# Substitutions in a minibinder against a DUF2200 domain-containing protein

The target is a DUF2200 domain-containing protein from Lacticaseibacillus.

Target sequence: MTKSVGEMKMASIYALYLNKVRRKGRSQAELNAVLGWLTGWPEEELAALPETLTVAHFCDQAKWTTHADQISGMICGVRVEKVTDPLMRRVREMDKVVDELAKGRPIAKIIRSGQPN

Starting binder sequence: SREIDRILDKLEALANEPRLDLSVLSRIIIELMNLVDATAKFDYSEQAEEIKRVLKRLFERLEKVIPKSPEEAKAVSDIKYIIRFLQNFLFK

Modelled complex:
Amino acid sequence: MTKSVGEMKMASIYALYLNKVRRKGRSQAELNAVLGWLTGWPEEELAALPETLTVAHFCDQAKWTTHADQISGMICGVRVEKVTDPLMRRVREMDKVVDELAKGRPIAKIIRSGQPN
Amino acid sequence: SREIDRILDKLEALANEPRLDLSVLSRIIIELMNLVDATAKFDYSEQAEEIKRVLKRLFERLEKVIPKSPEEAKAVSDIKYIIRFLQNFLFK
């Protein structure tokens, strides 16, 4: 039987995110701030994800930001806004904002808000 | 021998099969992700270059698969996602 993306270990995905942002000069605190904003997970919990937590369960326990629909553009060969599967849309949104962080975008511009000052 | 060499051998064997076994490929790709997690210093090694080459070949073959069911279409899509994810977050 094939395994779905939702059945993957969230800790494995997080580790690859962390490795990339660190290679690009960003910190774990910055990664946790961006993912914390997107997913609603507390930053201290992001730093200690259980090895048994799947991507699907991570998303189910999340309080995903209502501003995530403002995340758009290319990531890993697809446009985020064109992803129709709800779980994959959230996964691609994580990929996109982490990639923006890795490319040096200021956190203030990564965090989307519907309420400008 | 190292576990990454074992995974590479399995990926090469799959890439050379007349038909891609999606279940086996899915399992091996996820096994690779789990090992990369454990070997965070996996950077500019001969193994990394070999893995990049075989993943590219596998992706090209996956693009030619005509799925026979929604389940097969999802499997192809998920494996293609994982390959692109590794290309972006592991190798770049």

All structures and binding effects reported here are computed predictions, and none is a measurement.

## S23E and N34K

Both substitutions lie on binder helix 2, where Ser23 hydrogen-bonds to the backbone of target Met1 and Asn34 to target Ser12. Here the pair is predicted to keep binding steady. Glu23 preserves the Met1 bond, while Lys34 finds no stable partner, so the Ser12 bond from this position seems dispensable. The starting design remains the baseline, the best design so far, on which each mutant is built.

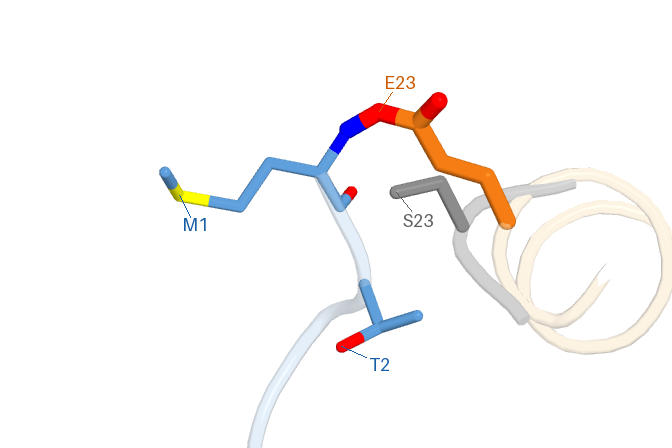
S23E beside target Met1 and Thr2, with the old side chain gray, the new one orange and target residues blue. These views use one predicted model apiece and draw its polar contacts as dashes; the text counts only contacts that most of the models share.

## L86R

Binder Leu86, on helix 4, only grazes target Leu16. The mutant's predicted affinity, set against the baseline, comes out even. Arg86 makes no lasting target contact, suggesting that this position contributes little directly.

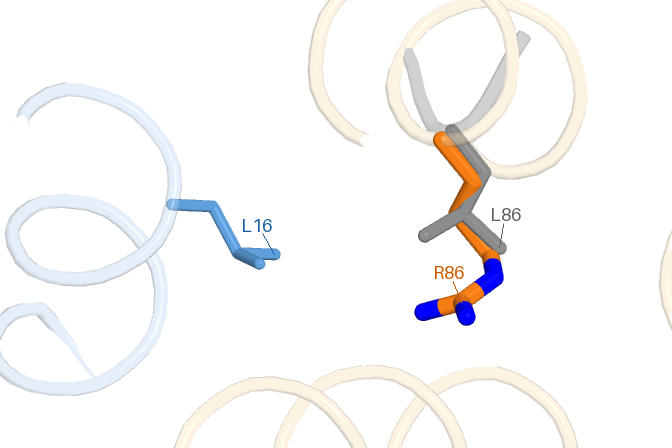
L86R near target Leu16.

## Y81D and R84L

On helix 4, binder Tyr81 packs against target Val5, Met88, Val91, Arg92 and Asp95, and hydrogen-bonds to Asp95. Binder Arg84 rests on target Cys76. For this mutant, predicted binding deteriorates sharply.

Leu84 retains Cys76 and adds target Val78. Asp81 forms a salt bridge with Arg92 and still touches Met88, but loses the other partners, and the binder shifts. A charge pair is probably a poor replacement for the ring's broad packing, although the substitutions are not separated.

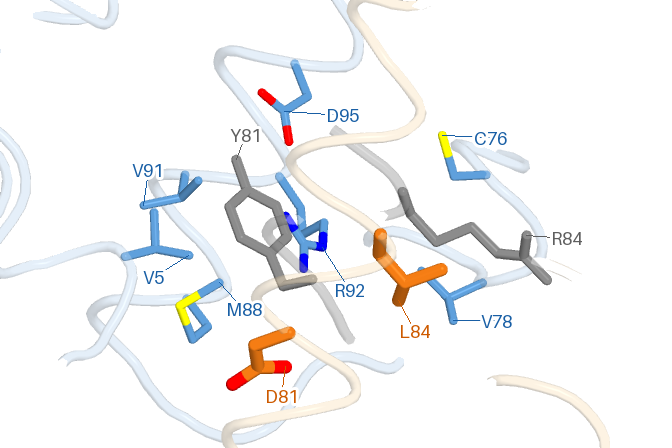
Y81D and R84L among target Val5, Cys76, Met88, Arg92 and Asp95.

## L22I and N88Y

Binder Leu22, on helix 2, brushes target Thr2. Binder Asn88, on helix 4, hydrogen-bonds to target Lys20 and Asp99. The mutant is predicted to be on par with the baseline. Ile22 has no steady contact. Tyr88 keeps a backbone bond to Lys20 and packs on target Cys76, which may offset the lost side-chain bonds.

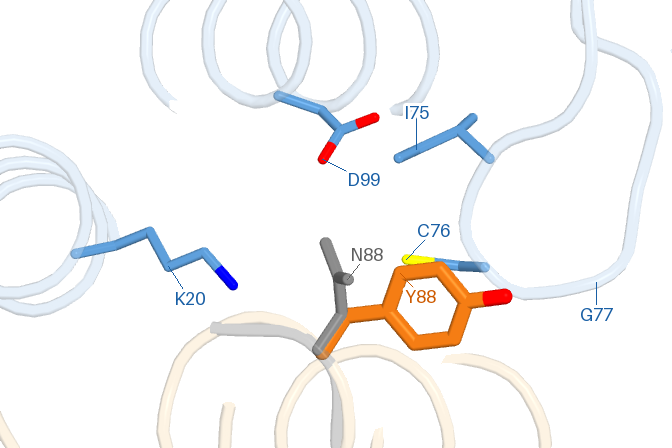
N88Y with target Lys20, Cys76 and Asp99.

## F85I and F89Y

Both binder rings project from helix 4. Phe85 covers target Ile13, Leu16, Tyr17 and Asp95, while Phe89 covers target Tyr17, Lys20, Asp95 and Val98. Here the pair lowers predicted binding severely.

The mutant has no reliably modelled placement, so its contacts cannot be read. Isoleucine may underfill the first site, or the added hydroxyl may fit poorly in the second, but neither can be singled out.

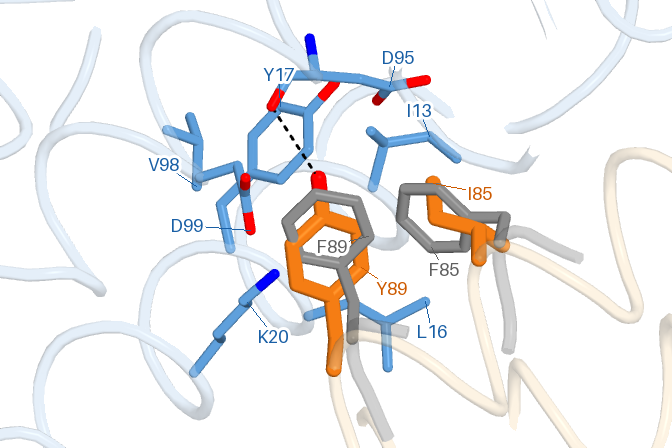
F85I and F89Y with target Ile13, Leu16, Tyr17, Lys20, Asp95 and Val98.

## K92G

Lys92, the binder's last residue, bonds to target Lys24 through its backbone. Predicted affinity comes out level with the baseline. Gly92 makes a backbone bond to target Arg23 instead, so the lysine side chain appears unnecessary.

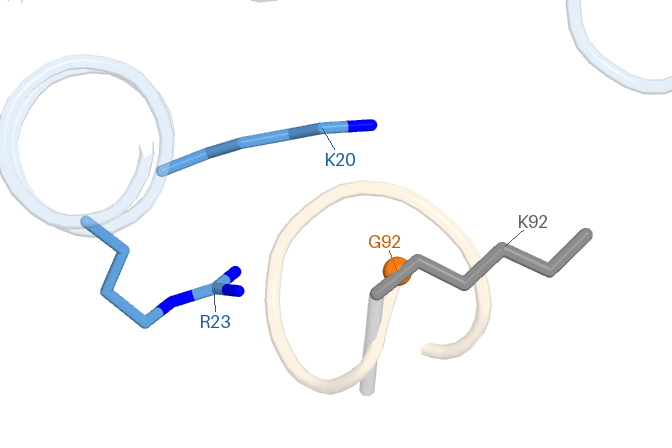
K92G near target Lys20 and Arg23.

## S23E

Binder Ser23, which packs on target Met1 and bonds to its backbone, now changes alone. Predicted binding persists unchanged. Glu23 makes both contacts, suggesting that this site accepts a longer, charged side chain.

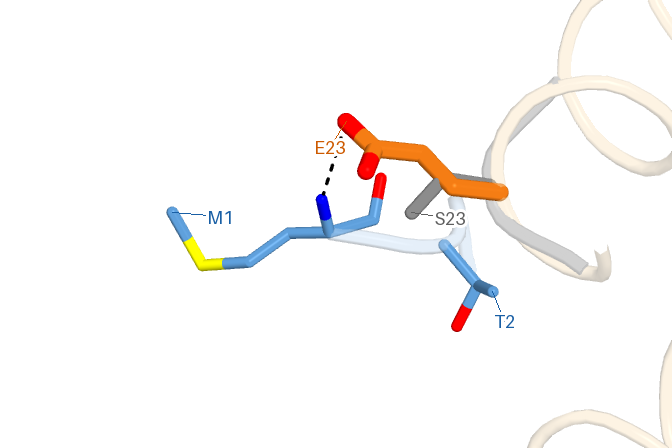
S23E next to target Met1 and Thr2.

## Y81K and N88Y

These substitutions replace the binder ring that spans target Val5, Met88, Val91, Arg92 and Asp95, and the amide that bonds to target Lys20 and Asp99. The mutant is expected to bind far more loosely than the baseline.

Tyr88 bonds to both of those partners and packs on target Ile75 and Cys76. Lys81, however, hardly reaches the like-charged Arg92, and the binder moves. Since N88Y was tolerated alongside L22I, the loss of Tyr81 is the likelier cause.

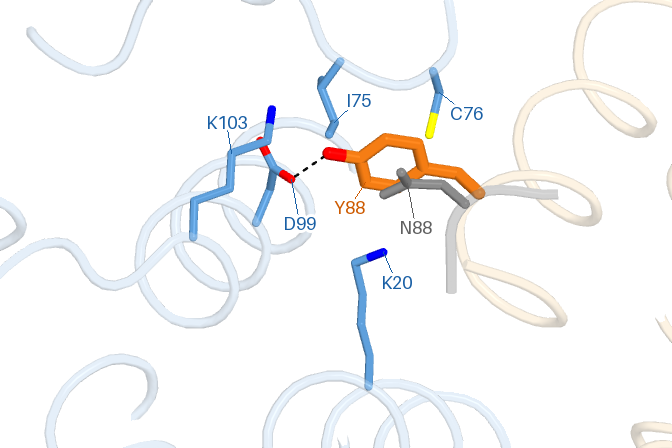
N88Y among target Lys20, Ile75, Cys76 and Asp99.

## Y81L and L90I

Binder Tyr81, with its packing and its bond to target Asp95, changes together with binder Leu90, which touches target Leu16. Here predicted binding falls steeply.

Leu81 reaches only target Met88, Ile90 skims target Arg23, and the binder is again displaced. Acidic, basic and aliphatic replacements at 81 all accompany large predicted losses. Each has a partner substitution, but the pattern suggests that the site needs tyrosine's broad ring, and perhaps its hydroxyl.

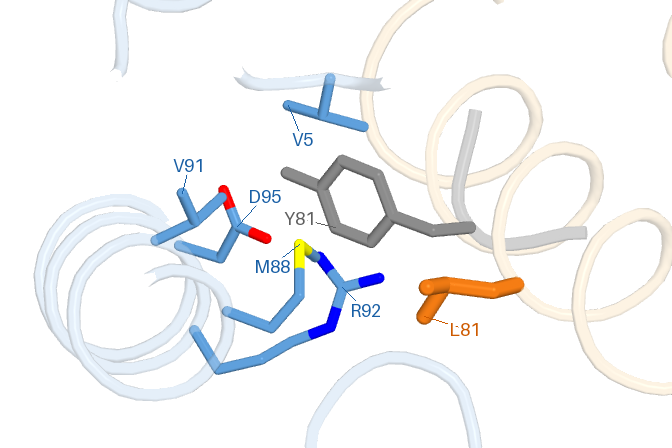
Y81L with target Val5, Met88, Val91, Arg92 and Asp95.

## D78E and R84K

On helix 4, binder Asp78 packs on target Val5 and bonds to its backbone, while binder Arg84 touches target Cys76. Computed affinity matches the baseline. Glu78 keeps the bond and adds target Ser4, and Lys84 stays on Cys76. Preserving both charges and both contacts plausibly explains the tolerance.

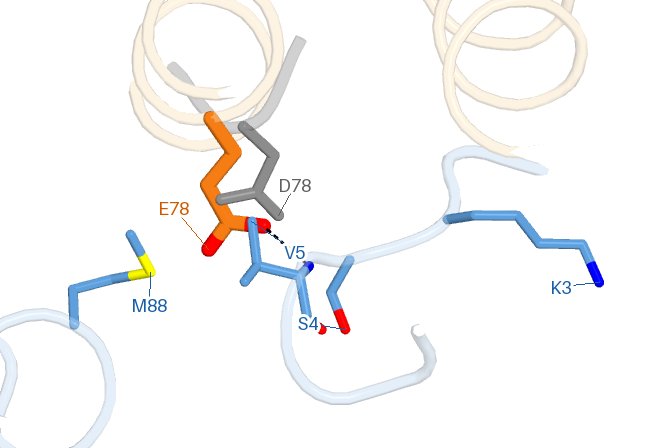
D78E beside target Lys3, Ser4 and Val5.

## S26A

Binder Ser26, on helix 2, packs on target Thr2 and bonds to the backbone of target Lys3. For this mutant, predicted binding holds. Ala26 lacks the hydroxyl and scarcely meets either residue, and binder Ser23 lets go of target Met1. These contacts with the target's N-terminus therefore seem to add little.

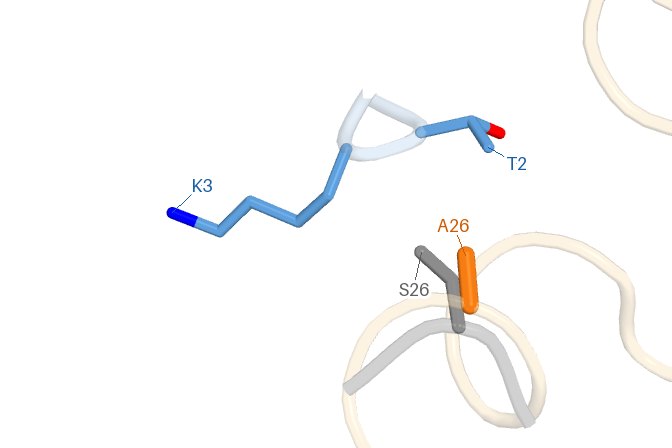
S26A near target Thr2 and Lys3.

## M33V

Binder Met33, on helix 2, lies against target Met8 and Leu16. The mutant is predicted to bind more tightly than the baseline.

Val33 keeps only Met8, while binder Ser26 gains packing on target Lys3 and binder Ile82 on target Val5. A compact hydrophobic side chain may let the helices settle better, though the contacts alone do not establish why. M33V is carried forward into the baseline.

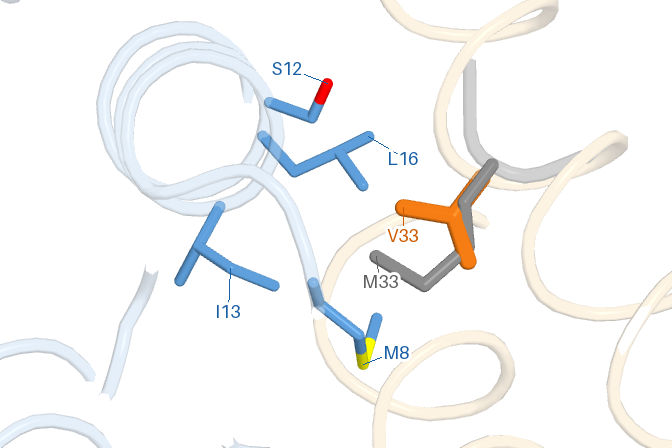
M33V with target Met8, Ser12, Ile13 and Leu16.

## N34H and F85Y

In the updated baseline, binder Asn34 touches target Lys9 and bonds to target Ser12. Binder Phe85 covers target Ile13, Leu16, Tyr17 and Asp95. Here the pair leaves predicted binding steady.

His34 packs on target Met8 and Lys9 and bonds to the Lys9 backbone. Tyr85 loses Asp95 but keeps the other packing and bonds to the Ile13 backbone. Retaining an aromatic ring is probably what suits this largely hydrophobic patch.

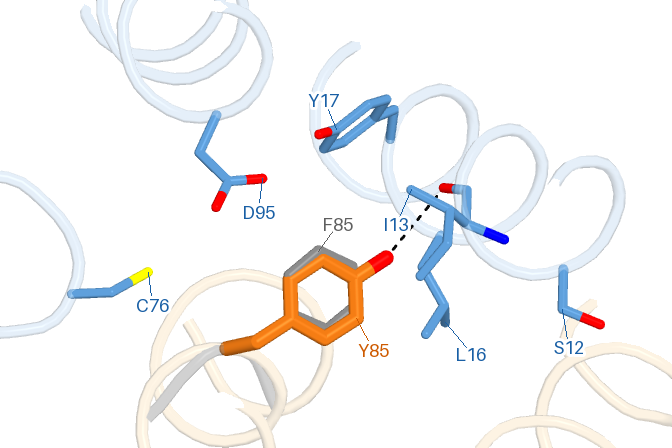
F85Y among target Ile13, Leu16, Tyr17 and Asp95.

## S23E

Binder Ser23 still contacts target Met1 in the Val33 background. The mutant's predicted affinity comes out even with the baseline. Glu23 again keeps the packing and the backbone bond, consistent with a permissive position.

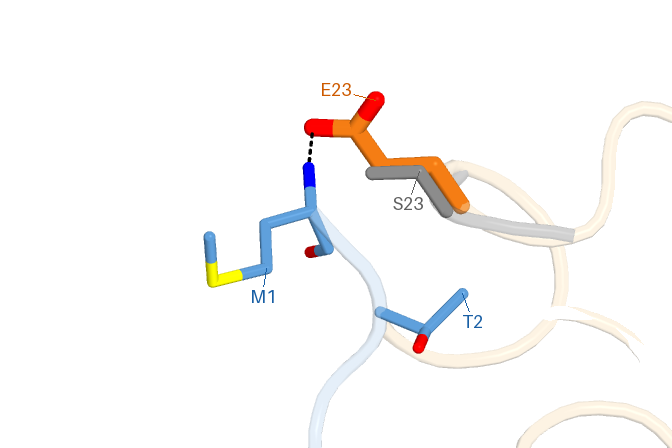
S23E alongside target Met1 and Thr2.

## N34D and D37A

Binder Asn34 and Asp37, a turn apart on helix 2, both hydrogen-bond to target Ser12. Asp37 also packs on target Ser12 and Ala15, and in the starting design lies close to the like-charged target Glu51. For this mutant, predicted binding improves.

Asp34 keeps the Ser12 bond and packs on target Lys9, while Ala37 packs on Ser12 and target Leu16. Moving the negative charge may relieve repulsion from Glu51 and complement Lys9, although no salt bridge is modelled. Neither substitution can be credited alone, and both join the baseline.

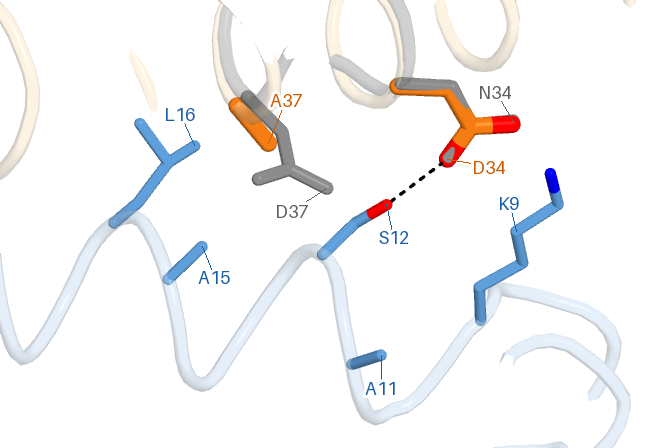
N34D and D37A with target Lys9, Ser12, Ala15 and Leu16.

## D34E and F91L

Binder Asp34 contacts target Lys9 and Ser12, while binder Phe91, at the end of helix 4, grazes target Arg23. The mutant is expected to bind about as well as the baseline. Glu34 keeps its charge and the Lys9 contact without the Ser12 bond, which again looks optional. Leu91 has no steady partner, so that ring probably offers little.

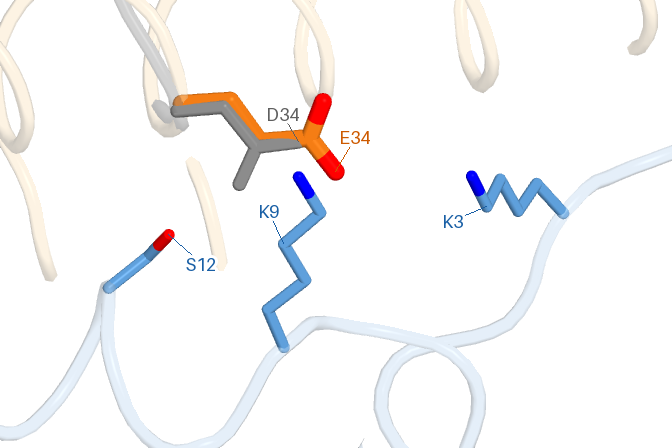
D34E near target Lys3, Lys9 and Ser12.

## I82L

Binder Ile82, on helix 4, packs against target Val5 and Met8. Here the substitution has no clear effect on predicted binding. Leu82 reaches both residues, so hydrophobic bulk seems to matter more than branching.

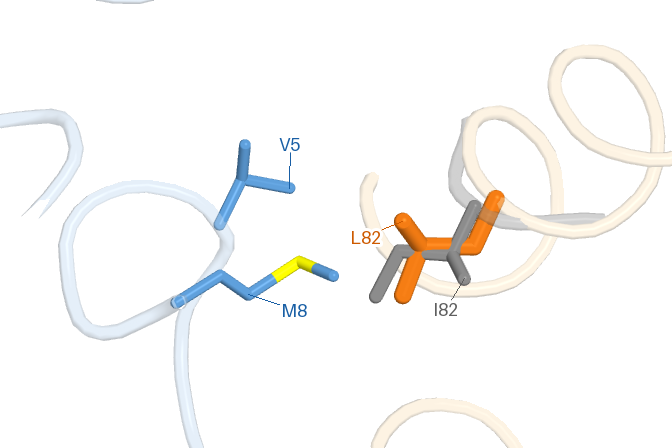
I82L against target Val5 and Met8.

## D78I and F89H

Binder Asp78 bonds to the backbone of target Val5, and binder Phe89 packs on target Tyr17, Lys20, Asp95 and Val98. Predicted affinity comes out behind the baseline.

Ile78 cannot make the side-chain bond and touches only target Ser4. The smaller, more polar His89 retains Tyr17 and Lys20 but loses Asp95 and Val98. Either change could account for the decline.

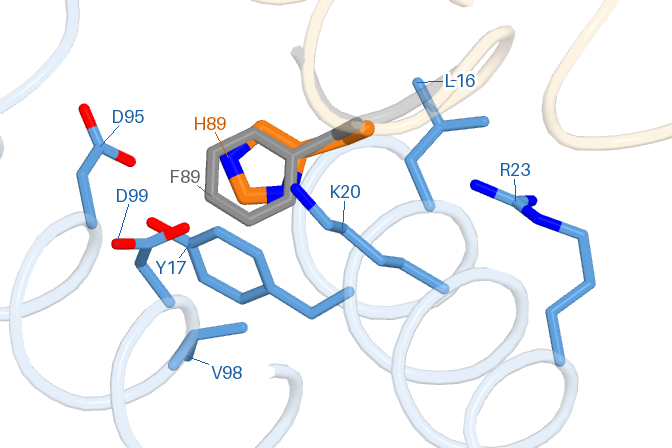
F89H among target Tyr17, Lys20, Asp95 and Val98.

## R84Y and F91I

Binder Arg84 rests on target Cys76, and binder Phe91 lightly touches target Arg23. For this mutant, predicted binding stays about the same. Tyr84 packs on target Cys76 and Gly77, and Ile91 remains marginal. Position 84 apparently does not need a positive charge.

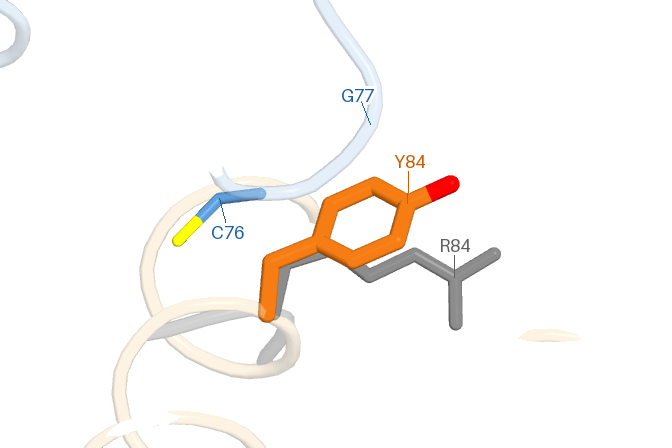
R84Y beside target Cys76 and Gly77.

## What the target wants from a binder

The best design carries M33V, N34D and D37A, and is predicted to bind better than the start, with a confidently modelled interface.

Final binder sequence: SREIDRILDKLEALANEPRLDLSVLSRIIIELVDLVAATAKFDYSEQAEEIKRVLKRLFERLEKVIPKSPEEAKAVSDIKYIIRFLQNFLFK

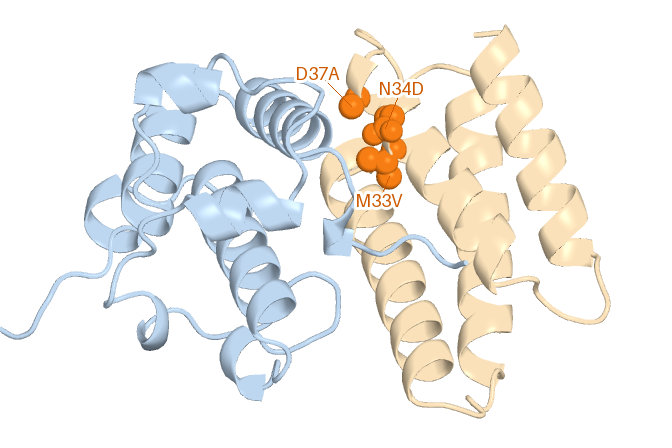
The final complex, with the target pale blue, the binder pale orange and the side chains that differ from the start as orange spheres.

The predictions favor an aromatic face on binder helix 4: tyrosine at 81 against target Val5, Met88, Val91, Arg92 and Asp95, phenylalanine or tyrosine at 85 over target Ile13, Leu16 and Tyr17, and phenylalanine at 89 reaching target Val98. An acid at 78 and isoleucine or leucine at 82 suit the target's Val5 region.

On helix 2, they favor a compact valine at 33 against target Met8, and an acid at 34 near target Lys9 combined with alanine at 37. Binder positions 22, 23, 26, 84, 86, 88, 91 and 92 tolerate at least some change.

The predictions argue against replacing Tyr81 with a charged or aliphatic residue, and against the pairs F85I with F89Y and D78I with F89H. That advice rests on double substitutions, so the cost of each individual change remains an inference.